# Fitting a Minibinder to a Methionine-Rich Copper Chaperone Surface

How does a small protein hold a surface that is greasy in one place and charged in another? That is the problem posed by this site on the copper chaperone PCu(A)C from Rhodobacterales, a member of a protein family that carries copper. The site offers methionine side chains, which favor nonpolar partners. Around them lie positively charged groups, which favor negative partners, and polar loops, which reward well-placed hydrogen bonds.

The target sequence is: MYPFDLIFLLSKSLKEIIFTLIYLYSGAFSVKFLHYLLLFTFLSASQLPASEINYSKIVLDDIEITEGWVREVPQGNPNTAGYLKIKNSGKEEIKLINVKAEFAEMSEFHLMKEEYGIMKMTPLKDGVLIPASSTVSLEPGGMHIMFMKLNTSLKLSEKHIIHLTFENIGDISISMIVKKISSTNFHTKD

The starting minibinder, 66 residues long, is: DYEFEFNGGNQKLRDFYHAIRGRDDARARELARDVSINDQSMLYLFFAEAGLYEDAERAAAIYQER

Co-folded model of the target and the binder:
Amino acid sequence: MYPFDLIFLLSKSLKEIIFTLIYLYSGAFSVKFLHYLLLFTFLSASQLPASEINYSKIVLDDIEITEGWVREVPQGNPNTAGYLKIKNSGKEEIKLINVKAEFAEMSEFHLMKEEYGIMKMTPLKDGVLIPASSTVSLEPGGMHIMFMKLNTSLKLSEKHIIHLTFENIGDISISMIVKKISSTNFHTKD
Amino acid sequence: DYEFEFNGGNQKLRDFYHAIRGRDDARARELARDVSINDQSMLYLFFAEAGLYEDAERAAAIYQER
């Protein structure tokens, strides 16, 4: 849904729009009025960390993230791997530099590579580069997200939100589906 | 047969890896007592990343016995 469509839906309550603008500029407002809004409005859009929306909007529109999934792990297992596909339709390269999930205390980007019978899994400390007009896949046997210090079980078919940070651009949140340990891609049937 | 290398690798973990790859589950269970939960978890994911899913499932079964 585009911001214009959201504004249209909210136009039926023009006072709420005006109050939001006052809140952004003055900082002075009635605490009871703010409390009342939090109790009675579905605020999914209002909790946006919107400070960078304007400059990053064009670049974010050029980023498409699909096929997000994470491996199911045995109960009490402290680590799992996640995968996704990033399409950059823009004219400039972008860099994915951080990832966060509520189900894991730590996360890193890793690369799995085979060299003459030796399989190596190493951190990508500089993040994941996505060239202009290209698609990069995080997939088994290649690059992946390592989620560490898991604080909950990840059960087959559950959906979990993760937050991806692109350098100098902003954050994108996506849904990851939990798939079997033996899955080879997002489309593998469970 | 694959060798593996990742942060934190050690001889106990390599012995456990070879026991799993060699289908010696009795030895693997014995060695698992001396391999940390984190190292077993990392090896489990290493097998999955390498496409060795039968080995991953066998390692997971031994992990669950703990």

On the target, Met112, Met119, Met121 and Met146 sit in strands, with Arg71 and Lys120 also in strands and Lys180 in a loop. The loop from Glu72 to Pro78 forms another part of the site.

Every structure and every verdict below comes from computer prediction; none of it has been measured in a laboratory. Each variant is compared with the working design, which is the best one so far. At first, that is the starting minibinder.

## 1. F6K and E57V

Q: Two swaps arrive together, F6K in a binder loop and E57V in the binder's helix 4. Is predicted binding tighter or looser?

A: Much looser, by prediction, so the working design stays as it is. Before the swaps, the binder's Phe6 only grazes the target's Met121, and its Glu57 lightly touches Ile181 and Ser182. With Lys6 and Val57, the model finds no dependable placement on the target. The original contacts are too slight to explain so large a drop, and the pair cannot be separated here.

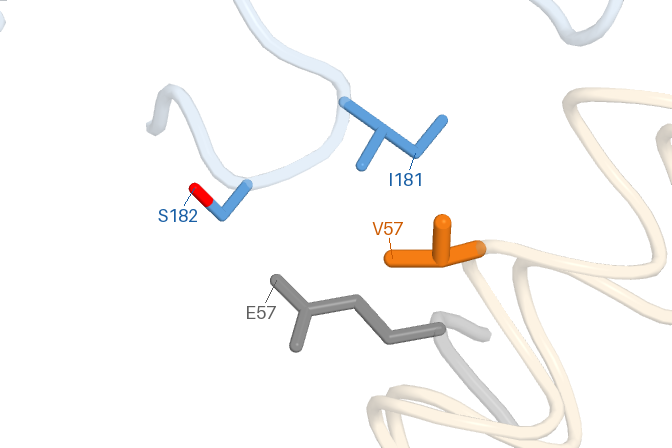
Close-up of E57V laid onto the earlier design's pose, with the old side chain in gray, the new one in orange, and the target's Ile181 and Ser182 in blue. Each close-up shows one of several predicted models, with close polar atoms joined by dashes; the text follows the consensus of the predictions, so the two can differ.

## 2. F6Y and E49K

Q: Are F6Y, in the loop, and E49K, in helix 3, expected to increase the binder's affinity for the target?

A: No; a large decrease is expected, and the working design is kept. Phe6 makes only a faint contact with Met121. Glu49 does far more: it forms a salt bridge with the target's Arg71, hydrogen-bonds to Tyr83 and the backbone of Gly141, and packs against Met112, Met121 and His144. Its own backbone also bonds to that of Gly141. The variant has no trustworthy pose. A likely reason is that Lys49 brings a positive charge toward Arg71, which is also positive.

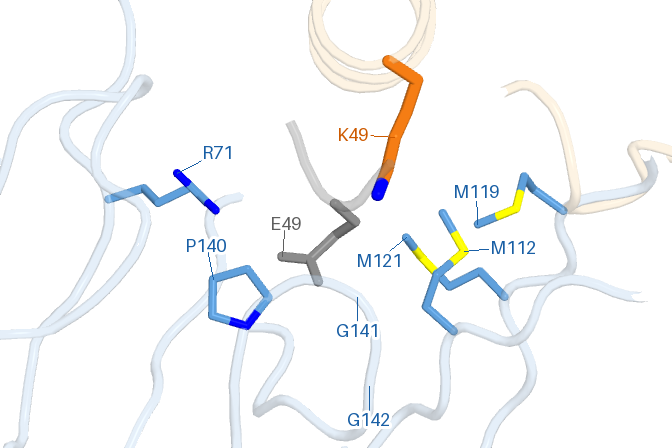
Close-up of E49K laid onto the earlier design's pose, with the target's Arg71, Met112, Met121 and Gly141 among the residues drawn.

## 3. A48N and Y53F

Q: Consider A48N in helix 3 together with Y53F in helix 4. Do they raise, lower, or preserve predicted binding to the target?

A: They roughly preserve it, so the working design does not change. Ala48 packs on the target's Arg71; Asn48 does too, and also reaches Ile181. Tyr53 rests on Ser182 and Thr184, whereas Phe53 shifts to Ile181 and Phe186. Elsewhere, a backbone bond from Glu3 to Gly117 and one from Glu49 to Gly141 disappear, as does Tyr44's packing on Ile181. The new nonpolar contacts may offset those losses.

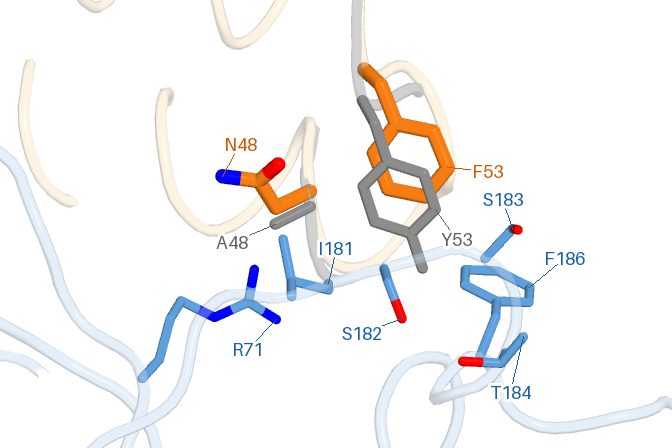
Close-up of A48N and Y53F, with the target's Arg71, Ile181, Ser182, Thr184 and Phe186 among the residues drawn.

## 4. Y2P

Q: Does Y2P, a lone swap in the loop at the start of the binder, render it less effective at binding the target?

A: Yes, far less effective, according to the prediction. The working design keeps Tyr2, which packs on the target's Glu114 and Met119. With Pro2, no convincing pose emerges. Because nothing else changes, the drop belongs to this swap. Proline is smaller and lacks an aromatic ring, so it probably cannot replace the cover that tyrosine gives Met119.

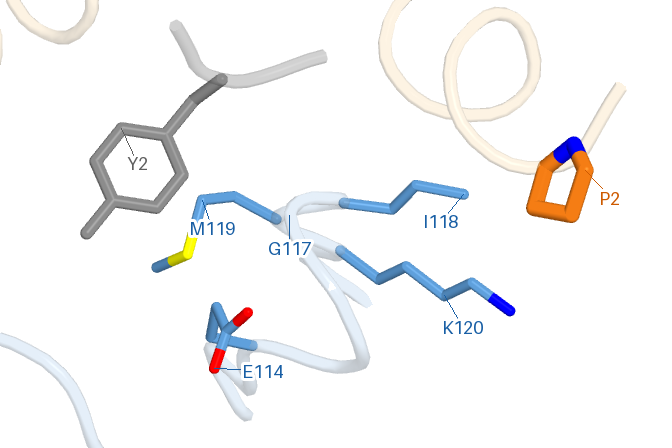
Close-up of Y2P laid onto the earlier design's pose, with the target's Glu114, Gly117 and Met119 among the residues drawn.

## 5. S41N and E49T

Q: Both swaps fall in helix 3: S41N and E49T. Is predicted binding tighter or looser?

A: Much looser, as modelled, and the working design carries on unchanged. Ser41 hydrogen-bonds to the target's Asn77 and Asn79, including the backbone of Asn79, and packs on Pro78. Glu49 holds Arg71, Tyr83 and Gly141. After the swaps, the binder's placement is too uncertain to read. Thr49 has no charge to pair with Arg71, which may contribute, but the share due to Asn41 remains unknown.

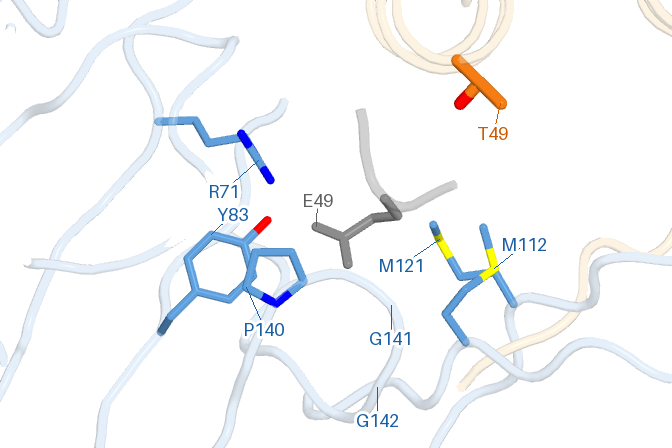
Close-up of E49T laid onto the earlier design's pose, with the target's Arg71, Tyr83, Met112 and Gly141 among the residues drawn.

## 6. E3D and Q64E

Q: Is the combination of E3D, in the binder's strand 1, and Q64E, in helix 4, expected to increase affinity for the target?

A: No; essentially no change is expected, and the working design stays. Glu3 bonds backbone to backbone with the target's Gly117 and Met119 and packs on Ile118. Asp3 keeps only the Met119 bond. At position 64, glutamine and glutamate alike pack on Pro74. The surviving contacts seem to be enough, perhaps because Asp3 retains the negative charge of Glu3 in a shorter side chain.

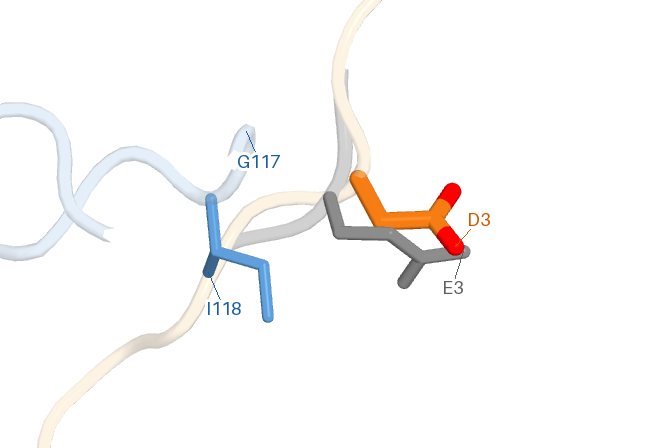
Close-up of E3D, with the target's Gly117 and Ile118 drawn.

## 7. M42G and L45F

Q: Consider M42G and L45F, both in helix 3. Do they raise, lower, or preserve predicted binding to the target?

A: They lower it, plainly though not drastically, so neither is carried forward. Met42 packs on the target's Asn79 and Met146, and Leu45 covers Asn79, Thr80 and Met146. The variant gives no reliable pose from which to read new contacts. Gly42 has no side chain to lay against Met146, a probable weakness, while Phe45 is bulkier than the leucine it replaces. The two effects cannot be told apart.

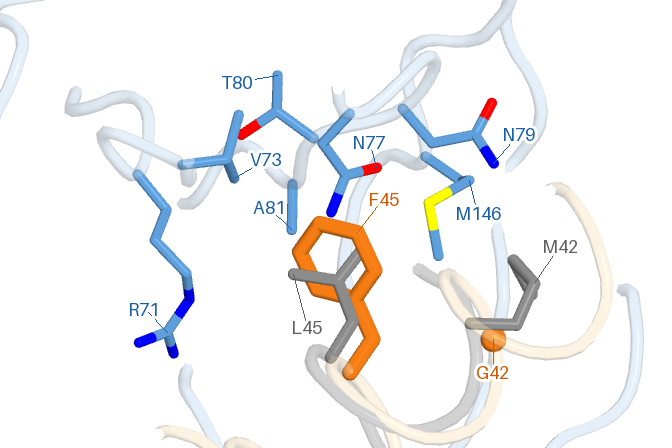
Close-up of M42G and L45F, with the target's Asn79, Thr80, Ala81 and Met146 among the residues drawn.

## 8. E3Y and Y44Q

Q: Do E3Y, in strand 1, and Y44Q, in helix 3, render the binder less effective at binding the target?

A: Yes, far less effective, on the model's account. The working design keeps Glu3, with its backbone bonds to Gly117 and Met119, and Tyr44. That tyrosine packs on the target's Val73, Pro74 and Ile181, and its side chain hydrogen-bonds to the backbone of Glu72. The altered binder cannot be placed with confidence. Gln44 is polar and has no ring, so it is probably a poorer match for Val73 and Pro74, although Tyr3 may share the blame.

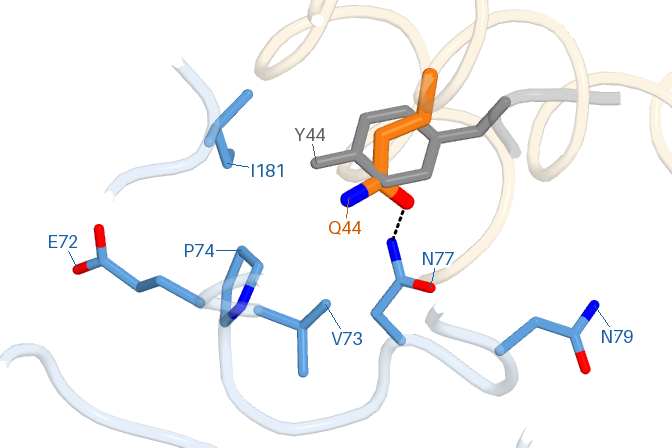
Close-up of Y44Q, with the target's Glu72, Val73, Pro74 and Ile181 among the residues drawn.

## 9. L45I and Y53L

Q: L45I in helix 3 comes with Y53L in helix 4. Is predicted binding tighter or looser?

A: Tighter, by prediction, and this variant becomes the working design. Ile45 still packs on the target's Thr80 and Met146 but leaves Asn79. Leu53 stays on Ser182 and gives up Thr184. Nearby, the binder's Tyr44 now also touches Asn77. These changes are mostly small losses, so the contacts do not really explain the gain, and neither swap can claim it alone.

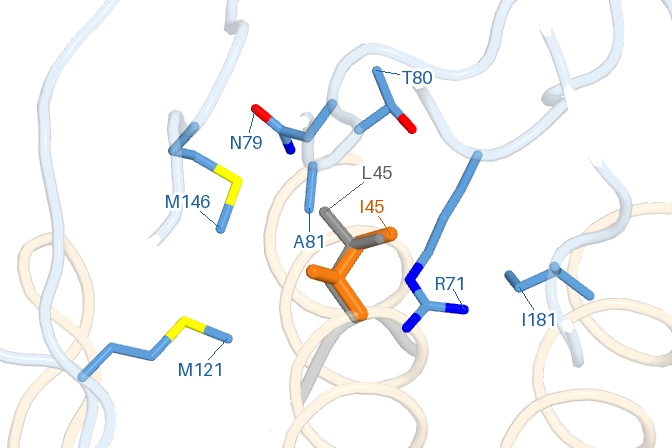
Close-up of L45I, with the target's Asn79, Thr80 and Met146 among the residues drawn.

## 10. S41L and F46Y

Q: Is the affinity expected to increase with S41L and F46Y, both in helix 3?

A: No; a large decrease is expected, and the working design holds its place. Ser41 hydrogen-bonds to Asn77 and Asn79 on the target and packs beside Pro78. Phe46 lies against Met112, Met119 and Met121. The changed binder has no settled position. Leu41 cannot hydrogen-bond through its side chain, which probably hurts beside two asparagines. Tyr46 adds a polar group among methionines, and its part in the loss is not isolated.

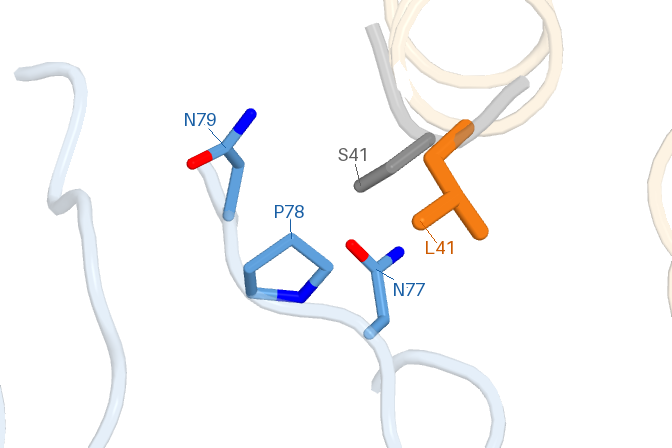
Close-up of S41L, with the target's Asn77, Pro78 and Asn79 drawn.

## 11. E5M and Q64M

Q: Consider E5M in strand 1 with Q64M in helix 4. Do they raise, lower, or preserve predicted binding to the target?

A: They lower it, and by a wide margin, so the working design remains. In this comparison, Glu5 merely brushes the target's Met121, while Gln64 packs on Pro74. Once both are methionine, the model offers no pose worth trusting. Such modest contacts do not account for the size of the drop, and the result cannot be assigned to either position.

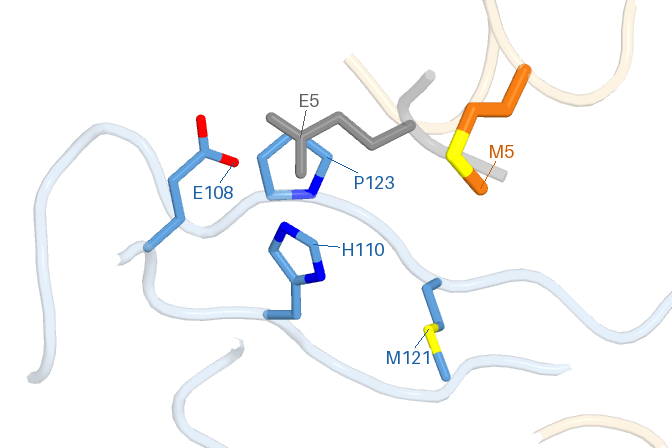
Close-up of E5M laid onto the earlier design's pose, with the target's Glu108, His110, Met121 and Pro123 drawn.

## 12. I37P

Q: Does the single swap I37P, in helix 3, render the binder less effective at binding the target?

A: No; about equally effective, the prediction suggests. The working design is not replaced. Ile37 packs on the target's Pro78, and Pro37 barely reaches it. Farther away, Tyr44 loses Asn77, and Glu57 loses its hydrogen bond and packing with Ser182. Since the verdict hardly moves, these contacts appear to be worth little. Both residues at position 37 are nonpolar, so its chemical character changes only modestly.

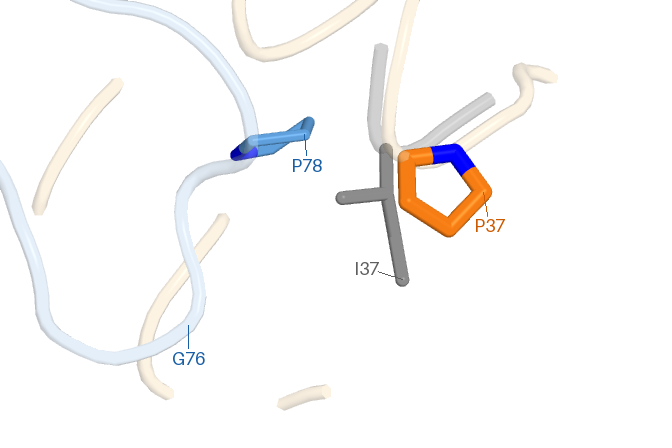
Close-up of I37P, with the target's Gly76 and Pro78 drawn.

## 13. F4M and E49L

Q: F4M in strand 1 is paired with E49L in helix 3. Is predicted binding tighter or looser?

A: Much looser in the model, and the working design is retained. Phe4 has no steady contact with the target. Glu49, by contrast, pairs with Arg71, hydrogen-bonds to Tyr83, His144 and the backbone of Gly141, and packs on Met112 and Met121. No firm pose survives the swaps. Leu49 can offer neither charge nor side-chain hydrogen bonds, which is the likelier cause, though F4M is not ruled out.

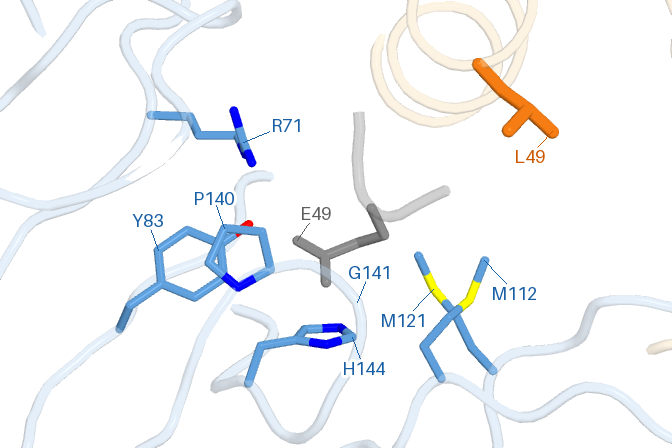
Close-up of E49L laid onto the earlier design's pose, with the target's Arg71, Tyr83, Gly141 and His144 among the residues drawn.

## 14. A50M

Q: Is A50M, a lone swap in helix 3, expected to increase the affinity of the binder for the target?

A: Yes, an increase is expected, and A50M joins the working design. Ala50 scarcely meets the target's Met112, whereas Met50 packs on both Met112 and Met119. Some contacts are lost elsewhere: Tyr44 leaves Asn77 and Ile181, and Glu49 no longer forms its salt bridge with Arg71. The prediction still improves, probably because a larger nonpolar side chain suits these methionines. With no second swap, the credit is clear.

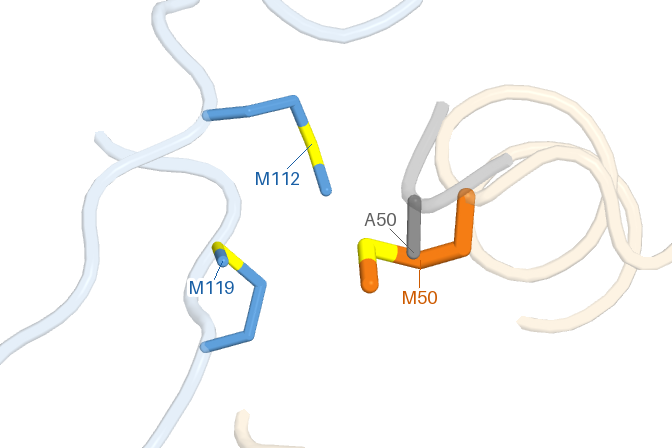
Close-up of A50M, with the target's Met112 and Met119 drawn.

## 15. E5D and E57L

Q: Consider E5D in strand 1 and E57L in helix 4. Do they raise, lower, or preserve predicted binding to the target?

A: They lower it, so the working design keeps both glutamates. Glu5 bonds backbone to backbone with the target's Met119 and packs on Lys120; Asp5 keeps only the packing. Glu57 forms a salt bridge with Lys180, while Leu57 just skims Ile181. Glu3 also leaves Ile118. Glu49 regains Arg71, Tyr44 regains Ile181, and Tyr63 meets Asn77, yet the balance is still unfavorable. Losing the charge opposite Lys180 may be part of the reason.

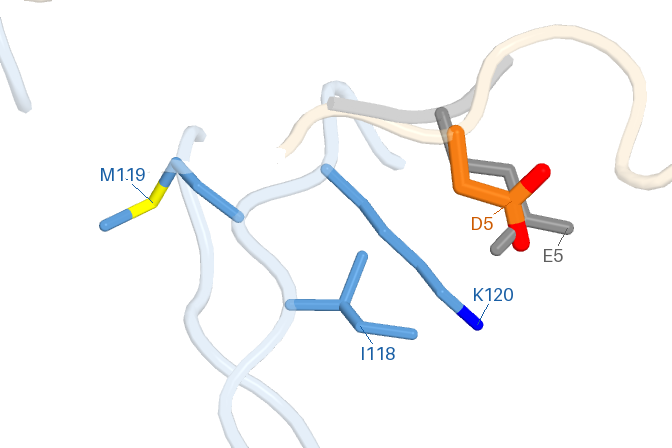
Close-up of E5D, with the target's Ile118, Met119 and Lys120 drawn.

## 16. E3K and E57R

Q: Do E3K, in strand 1, and E57R, in helix 4, render the binder less effective at binding the target?

A: Yes, less effective, the model predicts, and the working design stands. Lys3 still packs on the target's Ile118 and keeps its backbone bond to Met119, but loses the one to Gly117. Arg57 finds no steady partner where Glu57 had paired with Lys180, plausibly because two positive charges repel. Tyr44 also trades Val73 and Pro74 for Asn77, which Tyr63 now touches too. The separate cost of each swap is unknown.

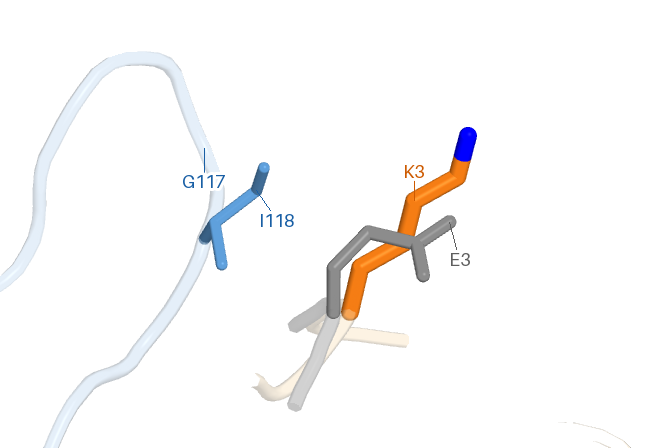
Close-up of E3K, with the target's Gly117 and Ile118 drawn.

## 17. E3D and F6Y

Q: E3D in strand 1 is joined by F6Y in the nearby loop. Is predicted binding tighter or looser?

A: Tighter, by prediction, and both swaps enter the working design. Asp3 keeps everything Glu3 had: the backbone bonds to the target's Gly117 and Met119, and the packing on Ile118. Tyr6 packs on Met121, just as Phe6 did. The new contacts lie elsewhere, with Gln40 hydrogen-bonding to Asn77 and Ile45 reaching Ala81. How the swaps lead to these is not evident, and the gain belongs to the pair.

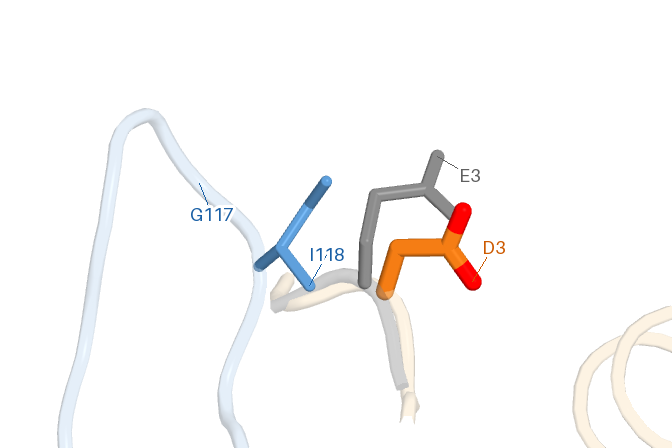
Close-up of E3D, with the target's Gly117 and Ile118 drawn.

## The overall best design

This last variant is the overall best. It differs from the starting binder by E3D, F6Y, L45I, A50M and Y53L, and is predicted to bind far better.

Its sequence is: DYDFEYNGGNQKLRDFYHAIRGRDDARARELARDVSINDQSMLYIFFAEMGLLEDAERAAAIYQER

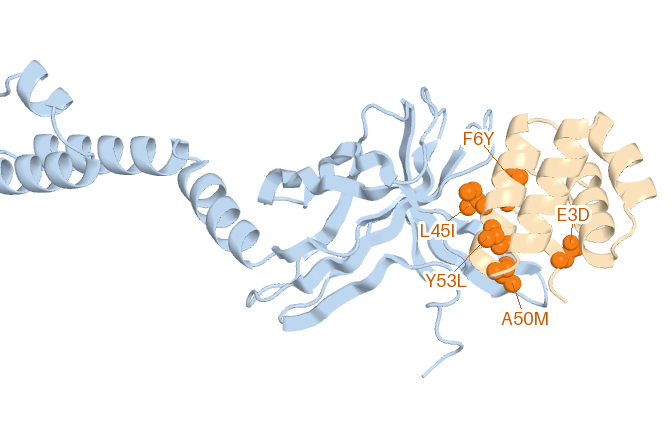
The whole final complex, with the target in pale blue, the binder in pale orange, and the side chains that differ from the start shown as orange spheres.

## What this target wants from a binder

The predictions favor a negative, hydrogen-bonding side chain at position 49. Glu49 faces the target's Tyr83, His144 and Gly141, with Arg71 close by. Lysine, threonine and leucine there all come with large predicted losses. Each had a companion swap, but F6Y, the companion of E49K, later appears in an improved variant.

They also favor nonpolar bulk over the methionines. Met50 is the clearest case, since it was tested alone against Met112 and Met119. Phe46 and Met42 serve the same surface, and their replacements appear only in losing pairs. At position 45, isoleucine belongs to a winning pair and phenylalanine to a losing one, so a modest nonpolar side chain looks safer.

At the binder's start, Tyr2 deserves to stay: its loss to proline is large and isolated. Position 3 works mainly through backbone bonds to Gly117 and Met119. It accepts aspartate, while lysine and tyrosine appear only in losing pairs. Glu5 is best left alone, though its evidence is also paired.

Facing the target's loops, Ser41 suits Asn77 and Asn79 by being small and able to hydrogen-bond, and Tyr44 offers an aromatic ring to Val73 and Pro74. Glu57 is favored opposite Lys180. Positions 37, 48 and 53 look more forgiving.

What should be avoided? Chiefly, added positive charge near Arg71, Lys120 and Lys180: every variant that introduces a lysine or arginine is predicted to bind less well, though always with a second swap present. Trading away the aromatic ring at position 2, or the charge at position 49, is the other risk the predictions flag most strongly.